The target was a Fido domain-containing protein from the Terrabacteria group: MPPMPIEQMIKDDLDKILNLNIDVIDVTIELLLYVMKKQLFLDGNKRTAVIIANHYLISHGGGIIVVPAELVSEYKKLLILYYEDRSDDIKLFLKNKCWINV

The starting binder was this nanobody, numbered sequentially along its chain: QVQLQESGGGLVQAGGSLRLSCAASGTTDPIYLGGWYRQAPGKERELVASIDRGGSTNYADSVKGRFTISRDNAKNTVYLQMNSLKPEDTAVYYCAVLILESDVDGMLVGYWGQGTQVTVSS

Predicted structure:
Amino acid sequence: MPPMPIEQMIKDDLDKILNLNIDVIDVTIELLLYVMKKQLFLDGNKRTAVIIANHYLISHGGGIIVVPAELVSEYKKLLILYYEDRSDDIKLFLKNKCWINV
Amino acid sequence: QVQLQESGGGLVQAGGSLRLSCAASGTTDPIYLGGWYRQAPGKERELVASIDRGGSTNYADSVKGRFTISRDNAKNTVYLQMNSLKPEDTAVYYCAVLILESDVDGMLVGYWGQGTQVTVSS
């Protein structure tokens, strides 16, 4: 079989994430963190990940993800641990402390 | 460290006008979304008006046609012009801004102002 190109692998991963049978906020968090980590790998703009994830959440009526200014230091620490494959605690942090559901 | 400086509140007679200002200082990153919320005693905080970086606005039904939100990007400031004020507009008005912060990889960070009292007498 021919080797799968990197672009097709990303498309397959996004399809899996978007088809998870979980709440829209949890899909959004998975989408955000996946794209942020791929942008780190591809030396891309992580702002794009934030814009895409919040667009998805808003378009499904699920609110918005915003880090409160006083929690920025905790966000940074948890994101580094996620990038290093040392912890997924950022997922609950985003859901419990950064999700504004209107 | 971002700071919000709010001004323009006070006491006004019904039918009068006030202009609220909210300036973001301590950053070169622009306001992505700016807005005003209000909270009357015993009530939940509610969105009054918002404006995005492209200038698109949104208003609560109770203020449409009377209030106008605007922004001055050079001053990183959001304004709320409040005309035809009614006693039911009496509340503490809070500025809120979202900034795509460069220091956090473009994540949206939310800031609240201290609040300014608007009192409309009958």

The target's site combined helices bearing Lys46, Arg47, Val50, Val72, Tyr75 and Lys76, a strand from Ile65 to Pro68, and neighbouring loops, including the chain's tail. The nanobody initially gripped it through CDR3, pairing backbone with target Val67 and Ala69. All structures and binding outcomes here came from computational prediction, and none was measured.

## Candidate 1

We began in CDR3, with glutamate in place of Asp103, arginine in place of Asp105 and isoleucine in place of Leu108. Asp103 had grazed target Lys76, Asp105 had touched Lys46, and Leu108 had met Ile64, Val66 and Val67.

Predicted affinity was lower, with no reliable pose. Arginine beside target Lys46 might have been repelled, but no mutation was isolated.

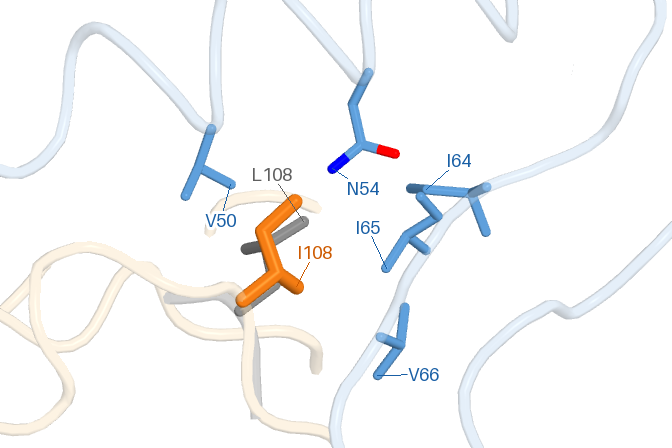
Isoleucine in place of Leu108 near target Ile64 and Val66, with the old side chain gray, the new orange and the target blue. Here and below, any dashes link polar atoms that lie close in one sampled model; the description keeps to bonds found in a majority of the models.

## Candidate 2

Next came proline in place of Gly110, whose backbone hydrogen-bonded to target Val67 and Ala69.

Predicted affinity hardly moved. Proline, which lacks an amide hydrogen, lost those bonds but packed against target Val66 and Pro68, perhaps an even trade.

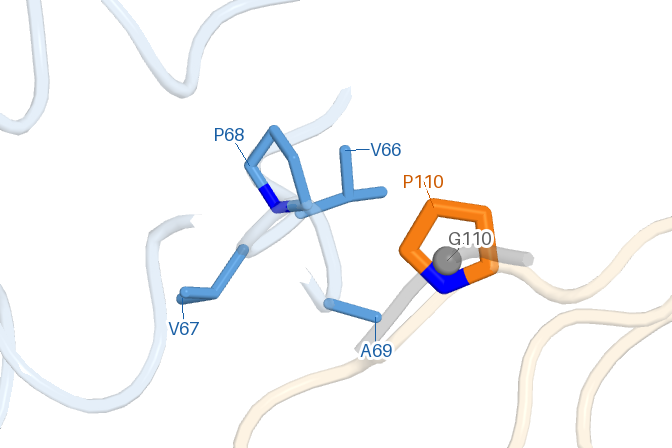
Proline in place of Gly110, beside target Val66 through Ala69.

## Candidate 3

This candidate had phenylalanine in place of Leu100, a CDR3 residue resting on target Arg47.

Predicted affinity was much higher, and it became the current lead. The ring kept Arg47 and reached target Val50 and Ile51, probably burying more hydrophobic helix surface. Binder Asp103 also gained a backbone hydrogen bond with target Lys76.

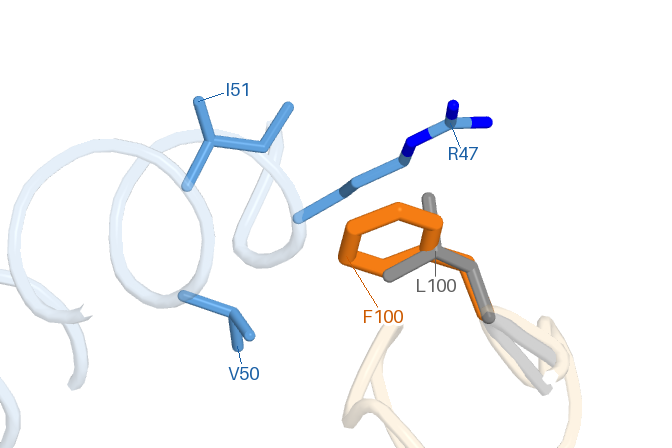
Phenylalanine in place of Leu100, with target Arg47, Val50 and Ile51.

## Candidate 4

Here we had leucine in place of Phe100, serine in place of Glu101 and leucine in place of Gly110. Phe100 had covered target Arg47, Val50 and Ile51, Glu101 had no stable partner, and Gly110 had paired with the target backbone.

Predicted affinity was essentially unchanged. Leu100 touched only Arg47, while Leu110 kept the pairing. A new salt bridge from binder Asp103 to target Lys76 may have helped offset the missing ring.

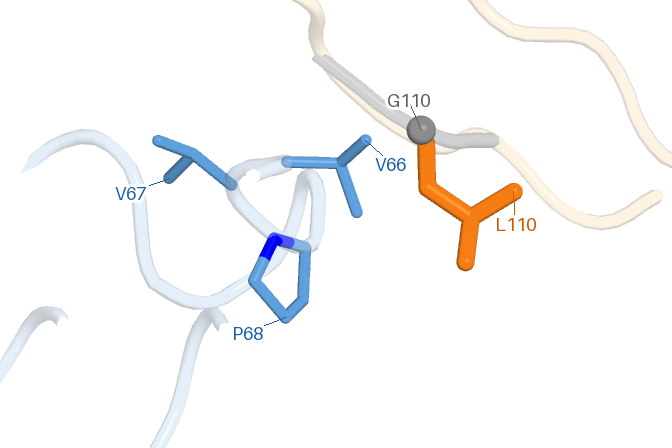
Leucine in place of Gly110, near target Val66, Val67 and Pro68.

## Candidate 5

Leucine in place of Phe100 returned, with isoleucine in place of Val104 and arginine in place of Gly110. The old residues had touched, respectively, the target's Arg47 patch; Val72, Tyr75 and Lys76; and the Val67 and Ala69 backbone.

Again, predicted affinity stayed level. Ile104 kept valine's partners, and Arg110 kept the pairing while reaching target Ile100, possibly compensating for the smaller Leu100.

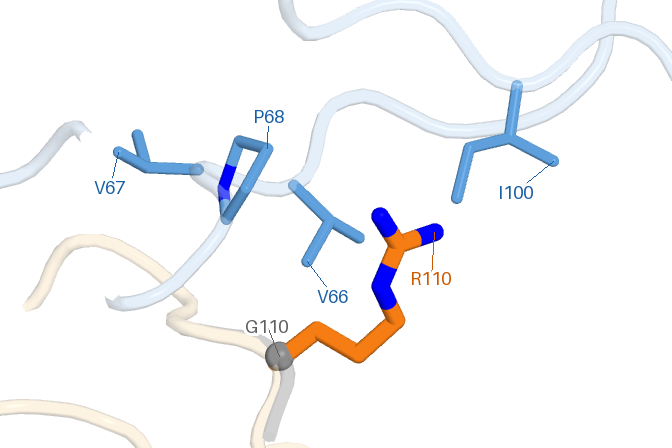
Arginine in place of Gly110, near target Val66 and Ile100.

## Candidate 6

We then saw lysine in place of Met107, which nestled among target Val50, Val67 and Tyr75.

The result was far lower predicted affinity and no dependable pose. Burying a charge in that hydrophobic pocket was probably too costly.

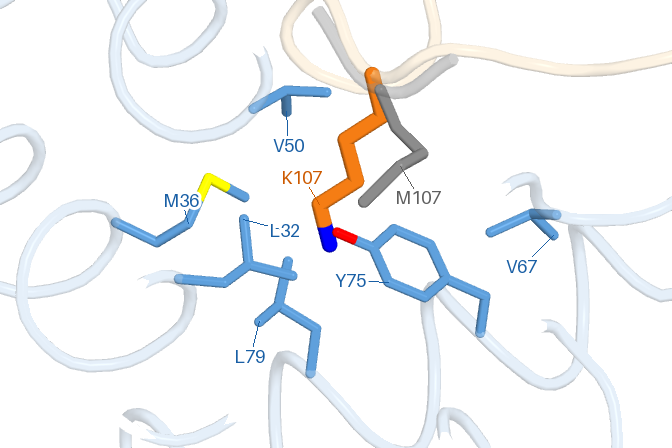
Lysine in place of Met107, laid onto the earlier pose among target Val50, Val67 and Tyr75.

## Candidate 7

This one combined tyrosine in place of Leu98, leucine in place of Phe100 and phenylalanine in place of Gly110. Leu98 had touched target Val66, Phe100 the Arg47 patch, and Gly110 the Val67 and Ala69 backbone.

Predicted affinity was much lower. All three replacements kept those partners, so their contacts did not explain the drop.

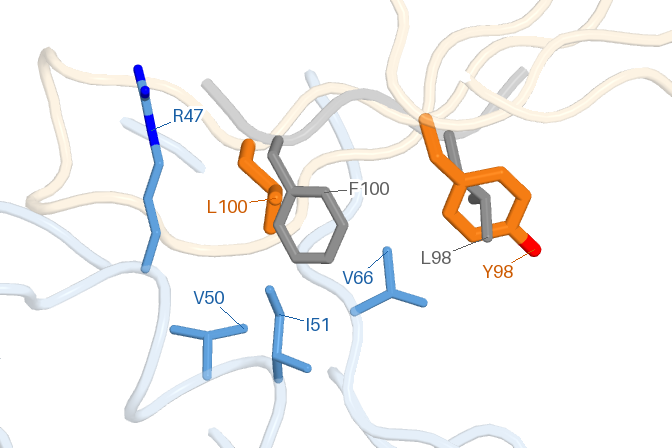
Leucine in place of Phe100 and tyrosine in place of Leu98, with target Arg47, Val50, Ile51 and Val66.

## Candidate 8

Over in CDR1 came methionine in place of Leu33, which had no lasting target contact.

Predicted affinity was about the same. Methionine found no partner either, which probably explained the indifference.

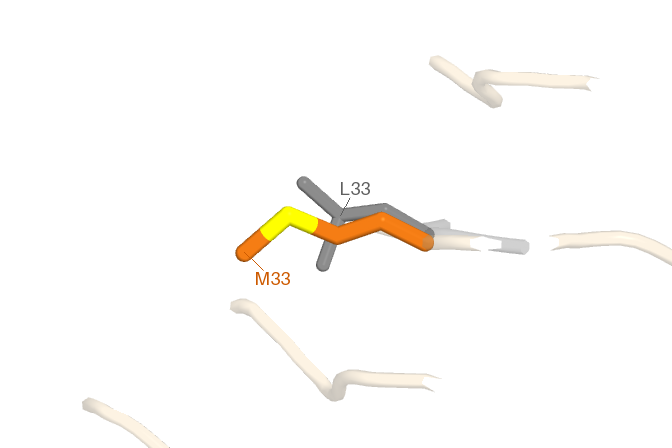
Methionine in place of Leu33, with no target residue close enough to draw.

## Candidate 9

Back at the pocket of target Val50, Val67 and Tyr75, we had phenylalanine in place of Met107.

Predicted affinity was far lower, and the pose was uncertain. Taken with lysine, this suggested that the pocket needed methionine's flexibility as well as its hydrophobicity.

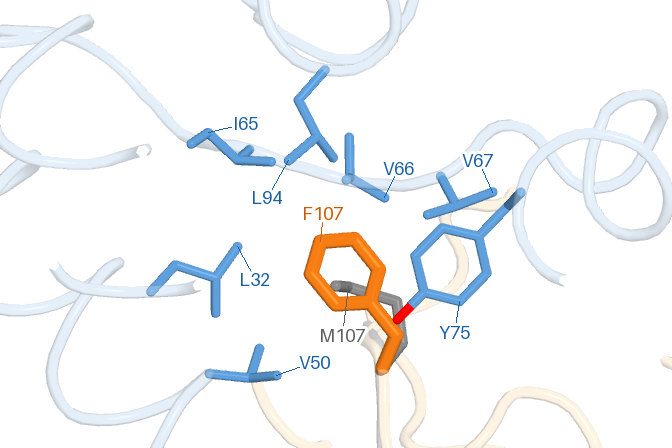
Phenylalanine in place of Met107, among target Leu32, Val50, Val67 and Tyr75.

## Candidate 10

The next mutation was tryptophan in place of Val104, which lay against target Val72, Tyr75 and Lys76.

Much lower predicted affinity followed. Tryptophan touched target Lys76 and Ile80 but left Val72 and Tyr75, and binder Met107 lost target Val50. The bulky ring seemed to unseat the loop.

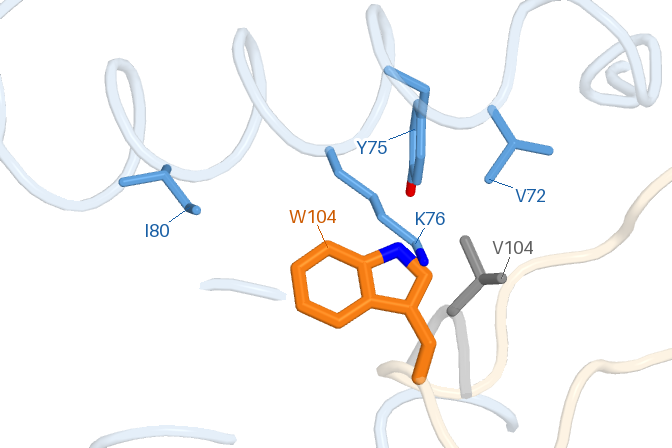
Tryptophan in place of Val104, with target Val72, Tyr75, Lys76 and Ile80.

## Candidate 11

Then came glycine in place of Asp105, the neighbour of target Lys46.

Predicted affinity was sharply lower. Glycine only brushed target Lys46 and Arg47. Removing a negative charge beside these basic residues, and loosening the loop, could both have hurt.

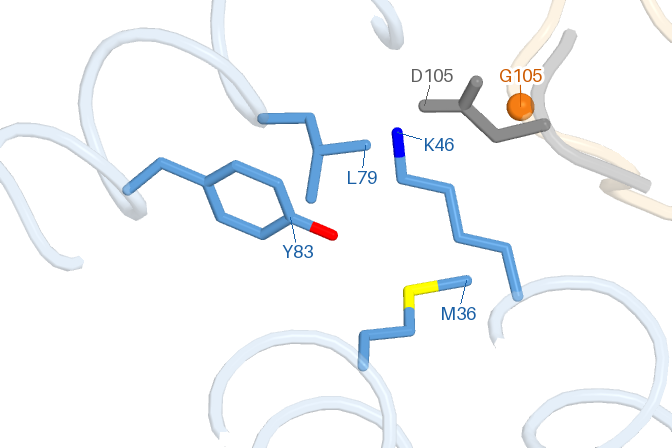
Glycine in place of Asp105, near target Lys46, Leu79 and Tyr83.

## Candidate 12

This candidate carried tyrosine in place of Phe100, isoleucine in place of Val104 and proline in place of Val109. Phe100 had covered the target's Arg47 patch, Val104 its Val72 helix, and Val109 its Ala69 and Val72.

Predicted affinity was far lower, without a trustworthy pose. Ile104 had been tolerated before, so suspicion fell on the tyrosine hydroxyl or on proline distorting the paired backbone.

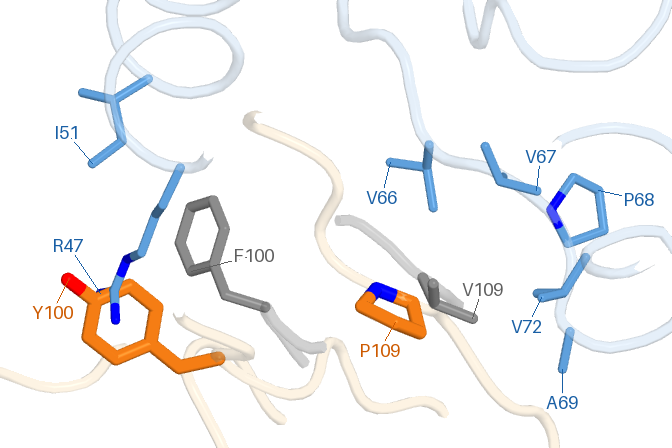
Proline in place of Val109 and tyrosine in place of Phe100, laid onto the earlier pose near target Arg47, Ile51, Ala69 and Val72.

## Candidate 13

Along the target strand we had valine in place of Leu98, phenylalanine in place of Leu108 and glutamate in place of Gly110. Both leucines had touched target Val66, Leu108 also Ile64, and Leu108 and Gly110 had supplied the backbone pairing.

Predicted affinity came out much lower. The pairing survived, Phe108 exchanged target Ile64 for Val50 and Asn54, and Glu110 met Val66. Ring bulk or the new charge might have been responsible.

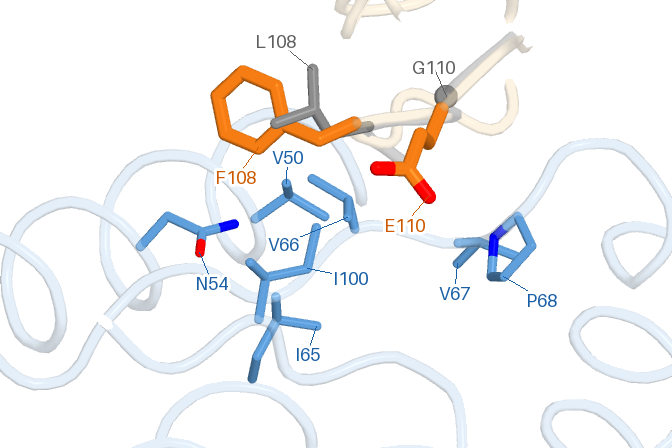
Phenylalanine in place of Leu108 and glutamate in place of Gly110, near target Val50, Asn54 and Val66.

## Candidate 14

Now came phenylalanine in place of Leu98, glutamine in place of Asp103 and asparagine in place of Gly110. The originals had engaged target Val66, Lys76, and the Val67 and Ala69 backbone, respectively.

Predicted affinity was higher, and all three entered the current lead. Phe98 spanned target Ile64, Val66 and Val102, Asn110 added Val66 to the pairing, and Gln103 had no steady partner. Binder Leu33 now touched target Val102, and framework Tyr37 engaged target Ile100 and Asn101. Capturing this tail plausibly helped, though no single mutation could be credited.

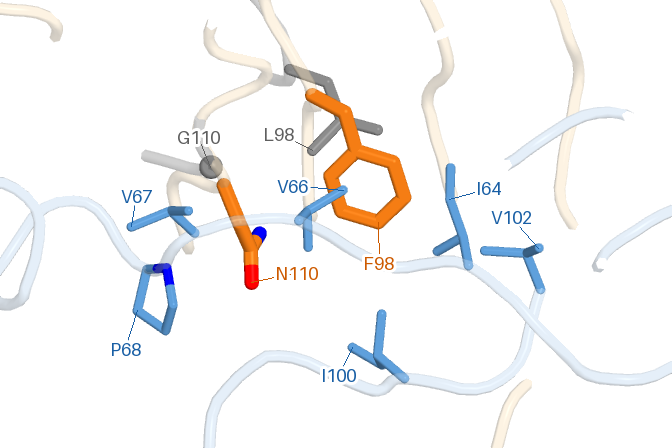
Asparagine in place of Gly110 and phenylalanine in place of Leu98, near target Ile64, Val66 and Val102.

## Candidate 15

We revisited methionine in place of Leu33, which now touched target Val102.

This time predicted affinity was higher, and Met33 joined the current lead. It kept the same partner, perhaps fitting it more comfortably. The mutation apparently mattered only once the tail lay within reach.

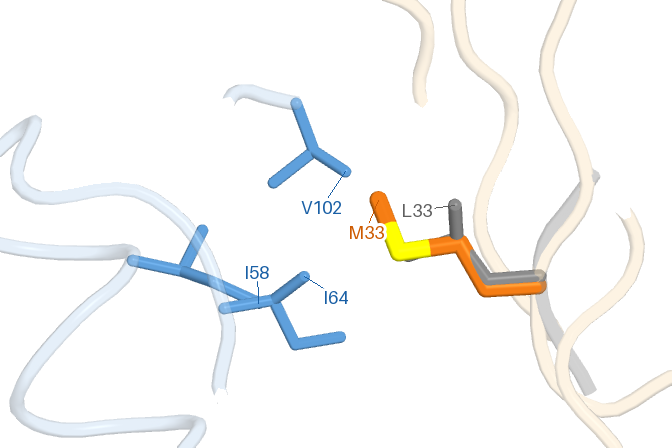
Methionine in place of Leu33, near target Ile58, Ile64 and Val102.

## Candidate 16

This candidate had glycine in place of Phe98, tyrosine in place of Asp105 and glutamate in place of Gly106. Phe98 had covered target Ile64, Val66 and Val102, Asp105 had formed a salt bridge with Lys46, and Gly106 had skimmed Arg47 and Val50.

Predicted affinity was far lower, and no convincing pose emerged. Lost packing, the lost salt bridge or crowding at binder position 106 could each have contributed.

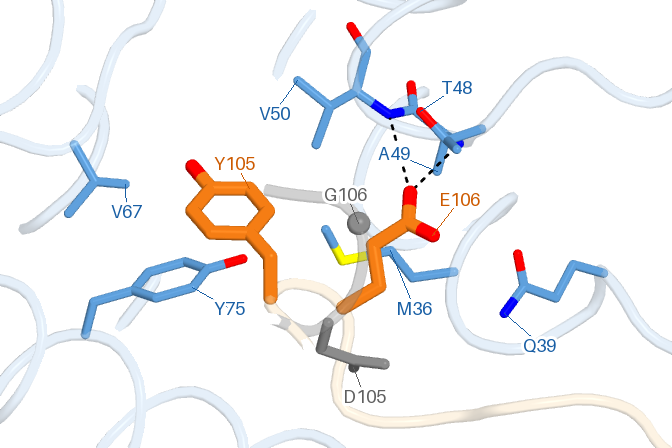
Tyrosine in place of Asp105 and glutamate in place of Gly106, near target Met36, Val50 and Tyr75.

## Candidate 17

Here the mutation was glutamate in place of Asn110, which touched target Val66 and paired with Val67 and Ala69.

Predicted affinity was much lower. Glutamate kept those contacts, but binder Met33, Tyr37 and Leu47 lost interactions with the target's tail. Negative charge seemed unwelcome here, consistent with candidate 13.

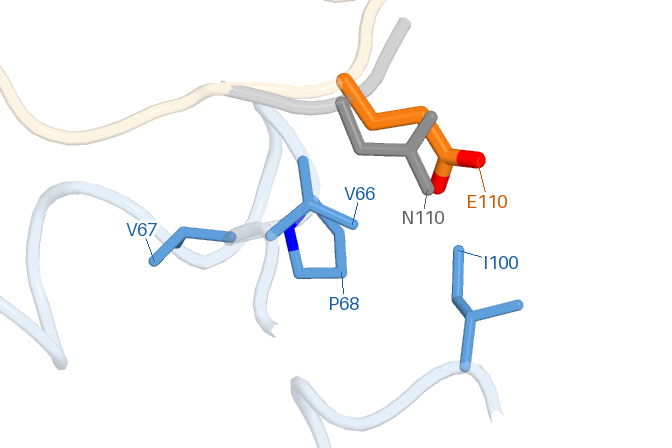
Glutamate in place of Asn110, near target Val66, Pro68 and Ile100.

## What this target wants

Candidate 15 was the best overall, with a confidently modelled interface and much higher predicted affinity than the start: QVQLQESGGGLVQAGGSLRLSCAASGTTDPIYMGGWYRQAPGKERELVASIDRGGSTNYADSVKGRFTISRDNAKNTVYLQMNSLKPEDTAVYYCAVFIFESQVDGMLVNYWGQGTQVTVSS

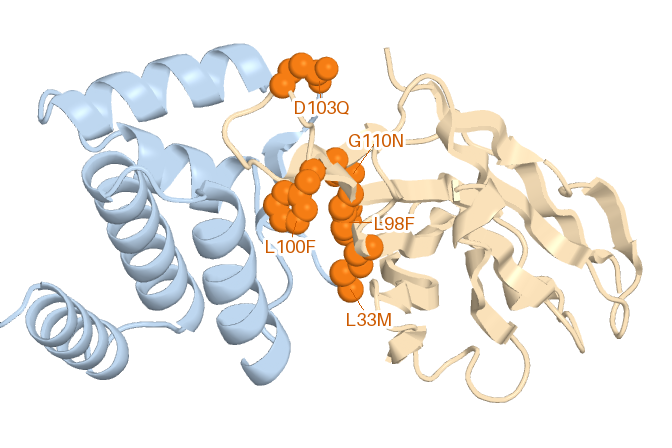
The final complex, target pale blue and binder pale orange, with the changed side chains (Met33, Phe98, Phe100, Gln103 and Asn110) as orange spheres.

The predictions favored a CDR3 whose positions 108 and 110 paired with the backbone of target Val67 and Ala69, surrounded by well-sized hydrophobic side chains. These were phenylalanine at 100 over target Arg47, Val50 and Ile51, flexible methionine at 107 in the pocket, and a compact branched residue at 104 against target Val72. Aspartate at binder position 105 complemented target Lys46. The best design also held the target's tail through Phe98, Met33 and framework residues, with neutral asparagine at 110.

The predictions disfavored lysine or phenylalanine at binder position 107, tryptophan at 104, glycine at 105 and glutamate at 110. Replacing binder Leu108 or Val109 also looked risky, although those mutations were tested only in combination.